Designing a minibinder for a cyanobacterial universal stress protein

The target was a universal stress protein from Cyanobacteriota, possibly a single domain of it: MPQKILVAVDESPFAEIVFDQALKMANAFQSSLMVLHVLSLDEESSPQMPLAASGPGSYVVLETAVMDAYQERWQEYEEKGVTQLQSFTDRATQAGIATEFSQLSGRPGKVICNLAKNWQADLIVVGRRGRSGFGEFFLGSVSTYVVHHAPCPVMVVPAKTST

The starting design was an 88-residue minibinder: SNEVKVDKEEVYEIAKNHIYDKFSELREETGTARMSKKDIESIIDETLAHYKDEFTEKQLEVLKEYIRKLVYLLVTPLQRGERRNPLN

Predicted starting complex, target first:
């Protein structure tokens, strides 16, 4: 029976489904919950660096306006992530589940596995990431890494299928 | 003039991978991902090393300053993003 459940969420709408499954597990087994958001340079929700604006083989110039815009988008991404973590944590606490959250930076799969090891998670809950209209049955890069490297069992939550 | 042309997406990917590797190393060694100025200089030098045979020394100096700006732009928010809210 899991005593410590680590759930990893991103800023997509799918995060709600992933969190709900983790909360159901925690409630069923009276586990404590850690909600993790990994700030990453590689996620779809991550700010994009506008590197191709000058065309192929561009001069090595990083304009102040580009840097400022990127910093603003990063701050928004970071703040949205914390707001989401607080919302999930509040819901879990209202359900009687002892809950913490973490926002960490790096490669999501490595960060998830490292936190699971150091926090001694008994279960990791992650989403399956597939592209629309392609690869709906494939694991995303994060869930693939976590399944192969996790120090404990992993629950991979699929996207809902419309009825 | 003395400006350098590169594939900026390639430079970004190389820098990104060195940044990620350094975060992983620090987290494993210390439990936190706090980069020193020396750590950041290492990332800059490792990224620049991928181009050492393509450019003159003056061109590498120009490219190094671009890489420096890029690395600081990427690392600063990642370091700021380390947070934990303990149980109450």

The site ran from the target's loop around L51 and Y59, past a helix bearing Y70 and W74, to an exposed strand at E100 to S105 and the nearby R107. The binder covered it with its N-terminal tail, its first and third helices and a short strand. All the structures and binding effects we will discuss came from computer prediction, not from measurements at the bench.

We began with V6H and Y12T. The binder's V6 had paired its backbone with target S58 and rested on target V60, while its Y12 lay against target M49 and L51. Checked in silico, the mutant looked like a large downgrade. H6 found no stable partner, T12 only grazed M49, and neighboring tail contacts slipped. Both substitutions removed hydrophobic packing, so either could have been responsible.

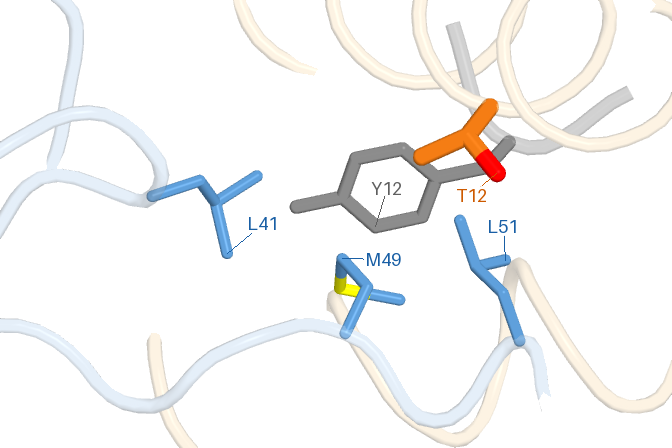
Y12T near target L41, M49 and L51, with the old side chain in gray, the new one in orange and target residues in blue. These views use one predicted model apiece and draw its polar contacts as dashes; the text counts only contacts that most of the models share.

Returning to the starting design, we come to E9R and P77M. Binder E9 had touched target L51, and P77, in the third helix, had touched target W74. The pair appeared to improve predicted binding and became the best design so far. R9 still lay on L51, while M77 reached target Y70, Q71 and W74 and made a backbone hydrogen bond to W74. A long, flexible side chain plausibly covered this aromatic surface better than proline, though neither substitution was tried alone.

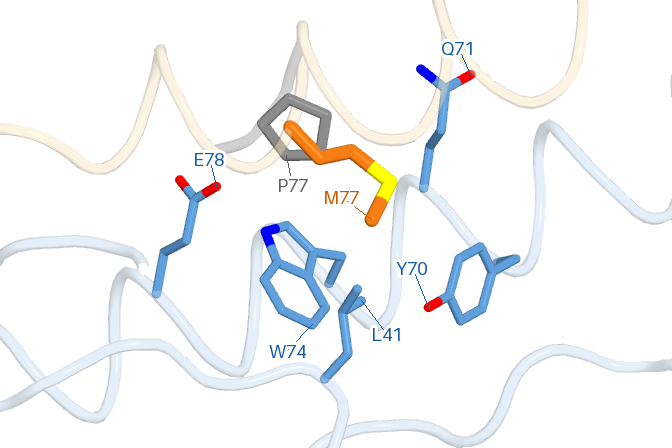
P77M beside target Y70, Q71 and W74.

On that background came K8Q, R9N and S24E. Binder K8 had contacted target S58 and the backbone of Y59 and V61, R9 sat on target L51, and S24 only brushed target K110. When binding was computed, the combination helped, and it became the best design so far. Q8 hydrogen bonded to S58 and the Y59 backbone, N9 stayed on L51, and E24 formed salt bridges with target R107 and K110. An acid facing that basic patch was an attractive explanation, but the loop contacts may also have contributed.

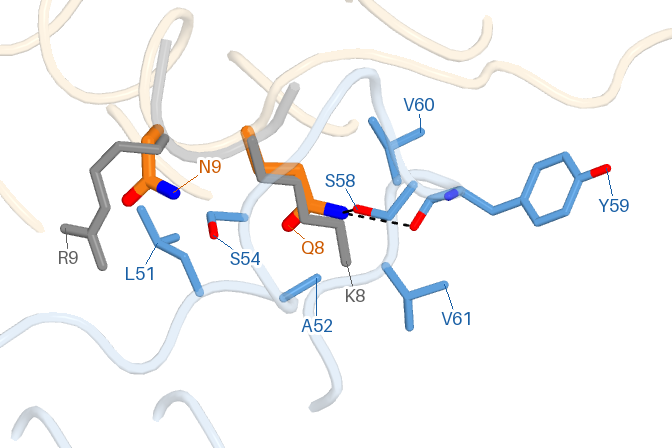
K8Q and R9N near target L51, S58 and Y59.

The next mutant carried K5E and E24M. Binder K5 had lain along target G57, S58 and Y59, and E24 held the salt bridges we just met. The prediction pointed to a much worse binder. E5 kept the same loop contacts, whereas M24 leaned on target K110 and N114 with no charge to offer. The missing salt bridges were the likelier cause, although reversing the charge at position 5 could also have mattered.

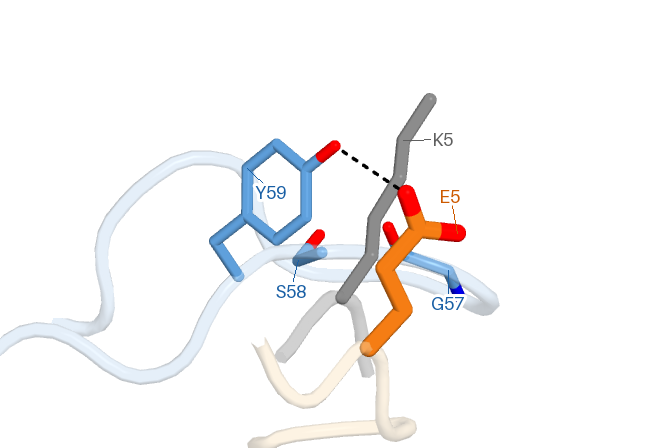
K5E alongside target G57, S58 and Y59.

F23Q changed a single residue in the binder's first helix, a phenylalanine that had made only glancing contact with target S105. In silico it looked like an upgrade, and it was carried forward as the best design so far. Q23 hydrogen bonded to both the side chain and backbone of S105, and binder G81 and E82 gained hydrogen bonds to the same strand. An amide can donate and accept hydrogen bonds, which presumably suited this polar edge better than a phenyl ring.

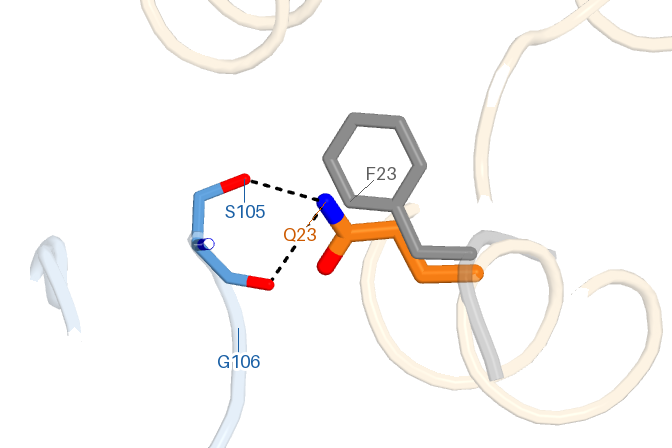
F23Q next to target S105 and G106.

Q23F, E24S and M77P then restored starting residues at the binder's contacts with target S105, the R107 and K110 pair, and the helix around W74. This appeared to impair predicted binding severely. F23 had no lasting contact, S24 scarcely reached K110, and P77 touched only W74. Hydrogen bonds, charge pairing and packing disappeared together, so their shares could not be separated here.

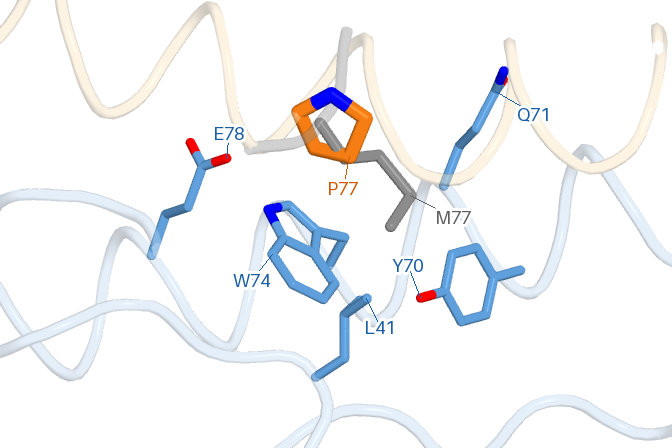
M77P facing target Y70, Q71 and W74.

Now consider Q8R, D21S and Y66H. Binder Q8 had hydrogen bonded to target S58 and Y59, D21 had paired with target R107, and Y66 had covered target V60, V61 and L62. Binding was modelled, and the set neither helped nor hurt, so it was not kept. R8 settled against V60 and L62, S21 hydrogen bonded to R107, and H66 touched V60 and bonded to its backbone. The new contacts may simply have offset the old.

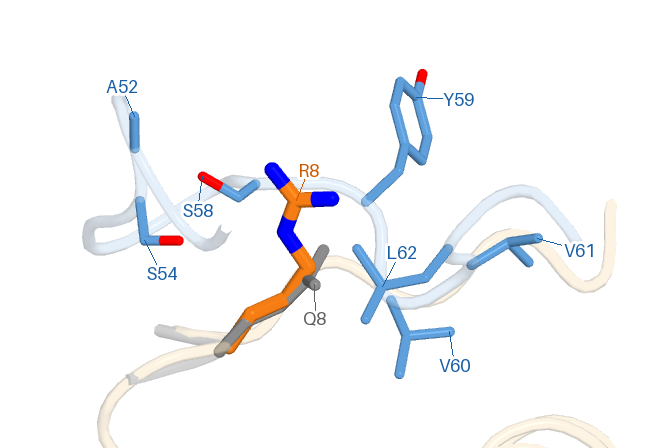
Q8R near target S58, Y59, V60 and L62.

L78I exchanged one isomer for another where the binder's leucine had nestled against target L41, W74 and S105, with a backbone hydrogen bond to S105. The computed verdict was a probably worse binder. I78 retained only packing on S105, and binder L74 lost its contact with L41. Isoleucine branches closer to the backbone, so the pocket seemed to need leucine's shape as well as its greasiness.

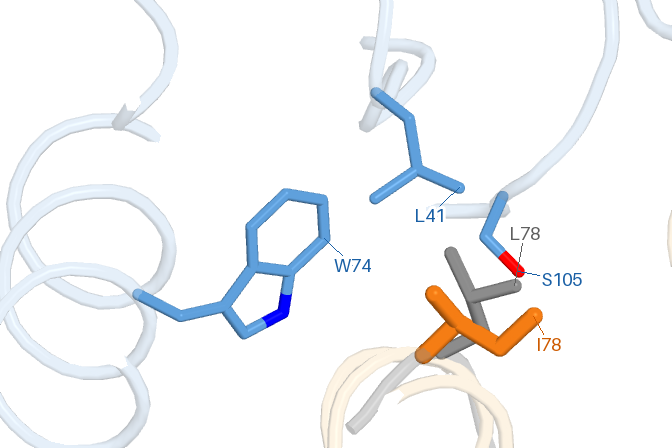
L78I among target L41, W74 and S105.

K16W, E24K and L78D came together. Binder K16 had touched target L41 and paired with D42, E24 had engaged the target's basic patch, and L78 filled the pocket just described. In silico this looked like a major downgrade. The model could not place the binder reliably, so there were no new contacts to read. Losing a salt bridge, putting lysine opposite positive charges and burying an acid were all plausible liabilities.

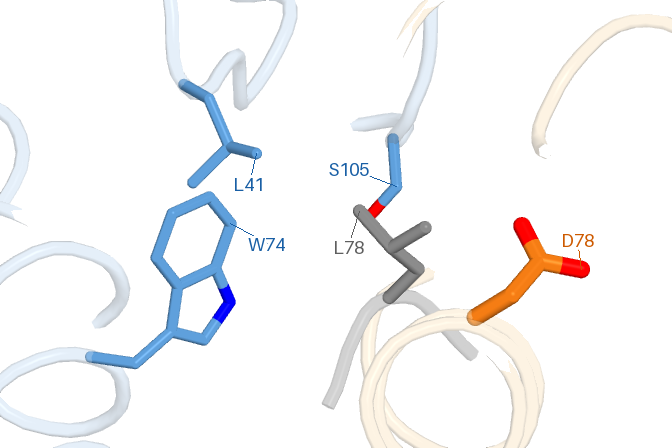
L78D with target L41, W74 and S105.

Next were Y20F and R27K. Binder Y20 had packed against target L41, G106 and R107 and hydrogen bonded to the L41 backbone, while R27 bonded to the target's S105 backbone and lay on N114. These conservative substitutions appeared to weaken predicted binding sharply. F20 still packed but lacked the hydroxyl for its hydrogen bond, and K27 hardly reached N114. Binder Q23 and L78 also lost bonds to S105, suggesting that these polar contacts supported one another.

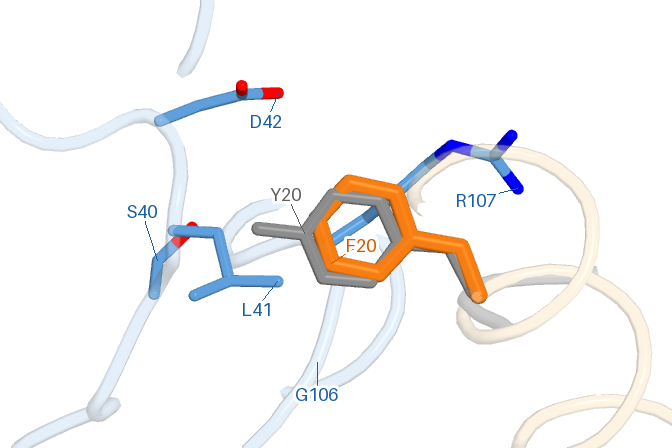
Y20F near target L41, D42, G106 and R107.

Another mutant combined E28F, L70Y and R80Y. Binder E28 had hydrogen bonded to target N114, L70 had skimmed target M49 and L62, and R80 had paired with target E78. When binding was computed, the combination hurt. The binder's new Y70 packed on target M49 and L51, but F28 found no regular partner and Y80 only brushed E78. The extra packing apparently did not repay the lost polar contacts.

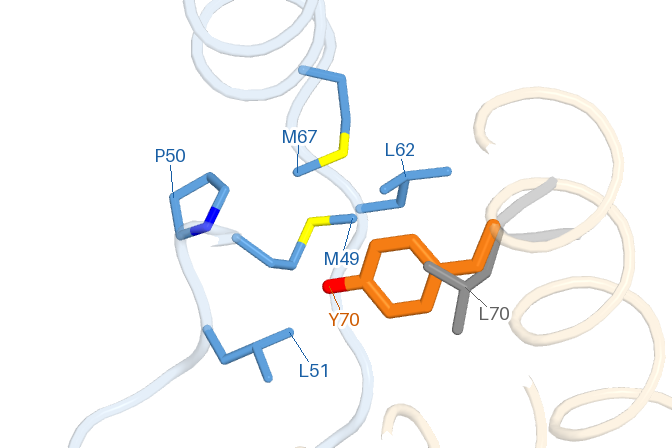
L70Y near target M49, L51 and L62.

That brings us to E24W, E82K and R84Q. Binder E24 had bridged to target R107 and K110, E82 had touched target L104 and hydrogen bonded to S105, and R84 rested on target S102. The model marked this as probably a far worse binder. W24 merely packed on K110, while K82 and Q84 made backbone bonds with target Q103 and F101, previously the partners of binder R83 and N85. The strand seemed to have slipped by one residue, adding to the loss of the salt bridges.

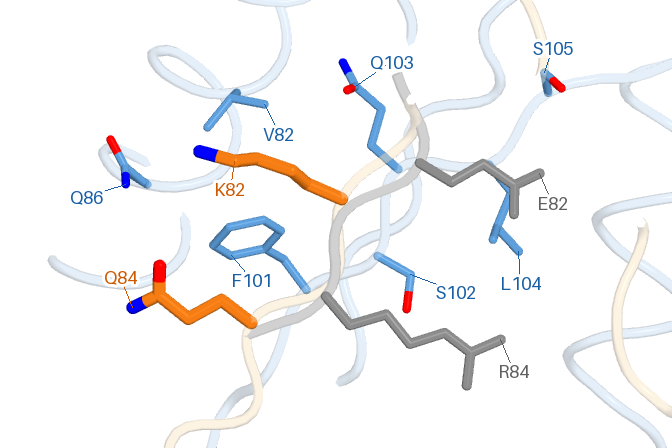
E82K and R84Q along target F101, Q103 and S105.

In the mutant with V6R, E24H and E28L, the old binder residues had bonded to the target's S58 backbone, basic patch and N114, respectively. Checked in silico, it looked like a downgrade. R6 preserved the backbone bond, but H24 only packed on K110 and L28 made slight contact with N114. Removing acids from this end of the first helix seemed the likelier problem.

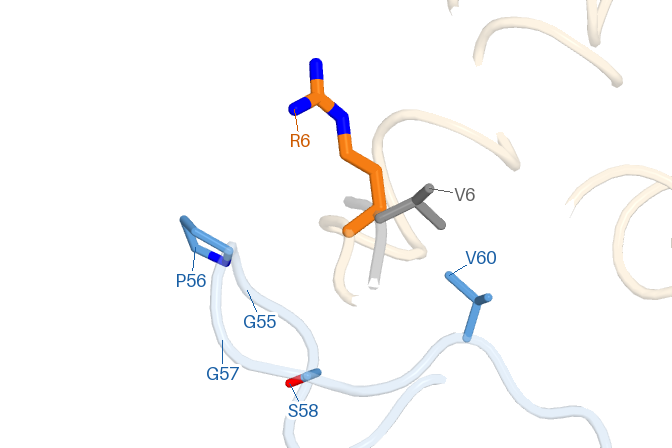
V6R near target G57, S58 and V60.

Then came R27K and M77K. Binder R27 had spanned target S105 and N114, and M77 had covered target Y70, Q71 and W74. The pair appeared to damage predicted binding greatly. K27 kept the S105 backbone bond but left N114, K77 left Y70, and binder E82 lost its bonds to S105. Lysine may have been too polar for the aromatic patch, or a poor replacement for arginine's broad guanidinium group.

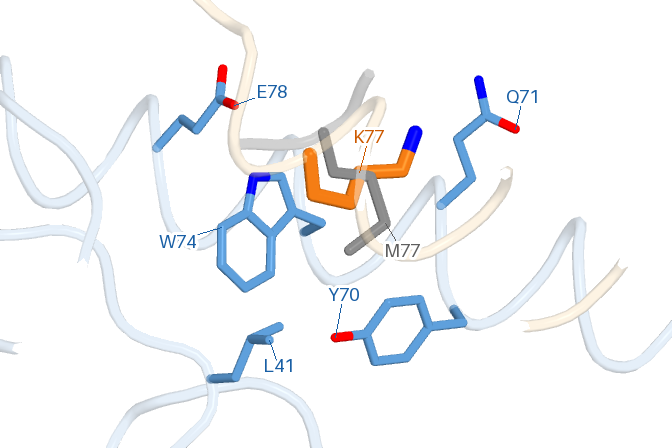
M77K against target Y70, Q71 and W74.

Q23R and L87N altered the binder's hydrogen bond partner for target S105 and a leucine lying on target A98, T99 and E100. Binding was evaluated computationally, and the pair hurt it. R23 was left with only a faint contact to S105, and N87 with faint ones to T99 and E100. Arginine can donate hydrogen bonds, but perhaps it was too long to do so here.

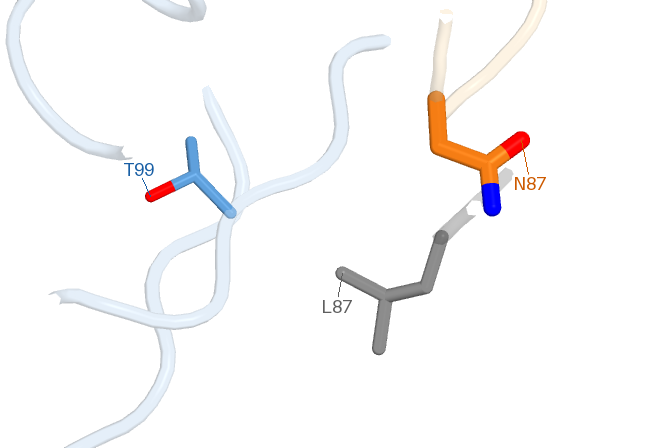
L87N near target T99, with the old binder superimposed on the new pose.

R27K was also paired with R80A. Binder R27 had contacted target S105 and N114, and R80 had formed a salt bridge with target E78. The prediction was for a much poorer binder. K27 only grazed N114, and A80 could not pair with E78. Every mutant containing R27K had fallen steeply, which cast suspicion on that substitution, although it never appeared alone.

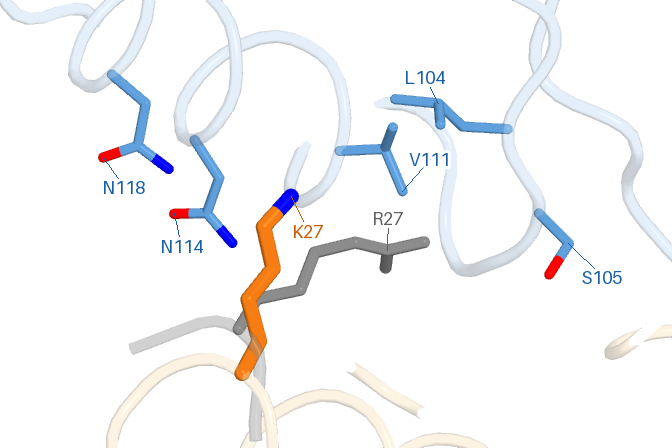
R27K near target S105, V111 and N114.

L87A, on its own, trimmed the binder leucine that covered target A98, T99 and E100. In silico it looked like a wash, and it was not adopted. A87 retained little contact with T99 and E100, so this peripheral packing seemed dispensable. That also made Q23R the more likely cause of the earlier decline with L87N.

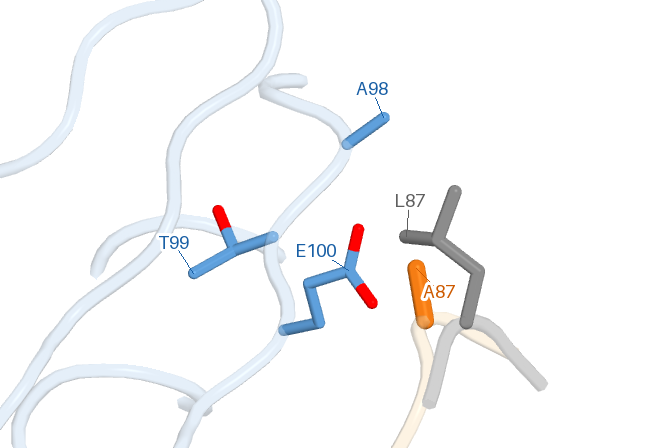
L87A beside target A98, T99 and E100.

E24S and M77P reverted the binder residues facing the target's basic patch and aromatic helix, this time leaving Q23 in place. They appeared to impair predicted binding. S24 lost the salt bridges, and P77 again touched only target W74. The decline was milder than when Q23F accompanied them, further supporting glutamine at position 23.

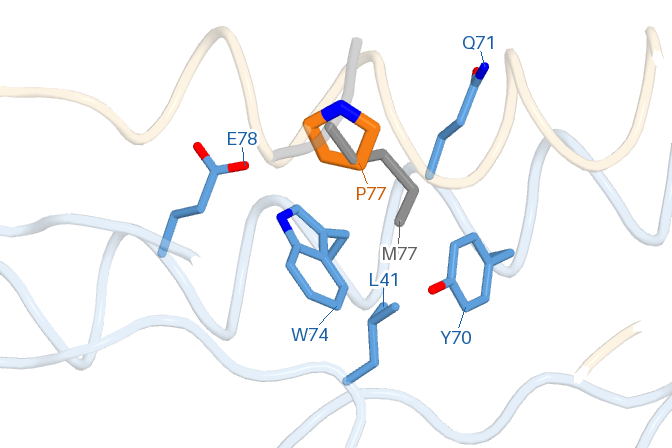
M77P near target Y70, Q71 and W74.

The best design overall was therefore the one completed by F23Q, which carried K8Q, E9N, F23Q, S24E and P77M relative to the start. It was predicted to bind far better than the starting design, with a confidently modelled interface: SNEVKVDQNEVYEIAKNHIYDKQEELREETGTARMSKKDIESIIDETLAHYKDEFTEKQLEVLKEYIRKLVYLLVTMLQRGERRNPLN

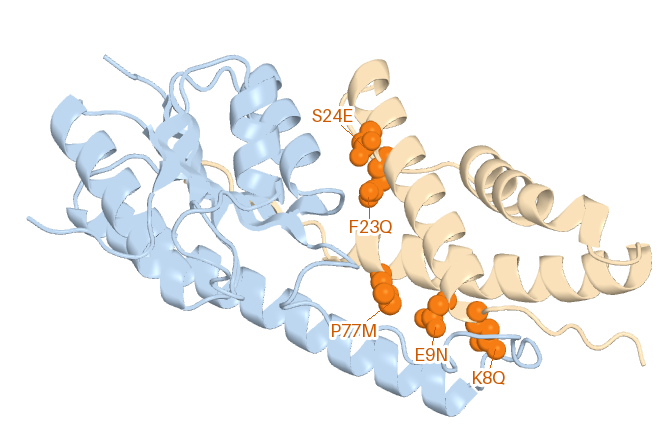
The final complex, with the target in pale blue, the binder in pale orange and side chains that differ from the start as orange spheres.

So what did this target want from a binder? The clearest predicted preferences, from single substitutions, were glutamine at binder position 23 to hydrogen bond with target S105, and leucine at 78 to fit between target L41 and W74. With less certainty, because they changed in combinations, the predictions favored glutamate at 24 opposite target R107 and K110, methionine at 77 on the aromatic helix, and arginine at 27 reaching target S105 and N114. They also favored keeping binder Y12 on the hydrophobic loop, Y20 with its hydroxyl, E82 at the strand edge and R80 opposite target E78.

Binder position 87 tolerated trimming, and 8, 21 and 66 tolerated one joint change. The predictions argued against giving up the negative charge at 24, putting charge into the hydrophobic contacts at 77 and 78, and assuming that a similar side chain would do, since even leucine to isoleucine was computed to cost binding.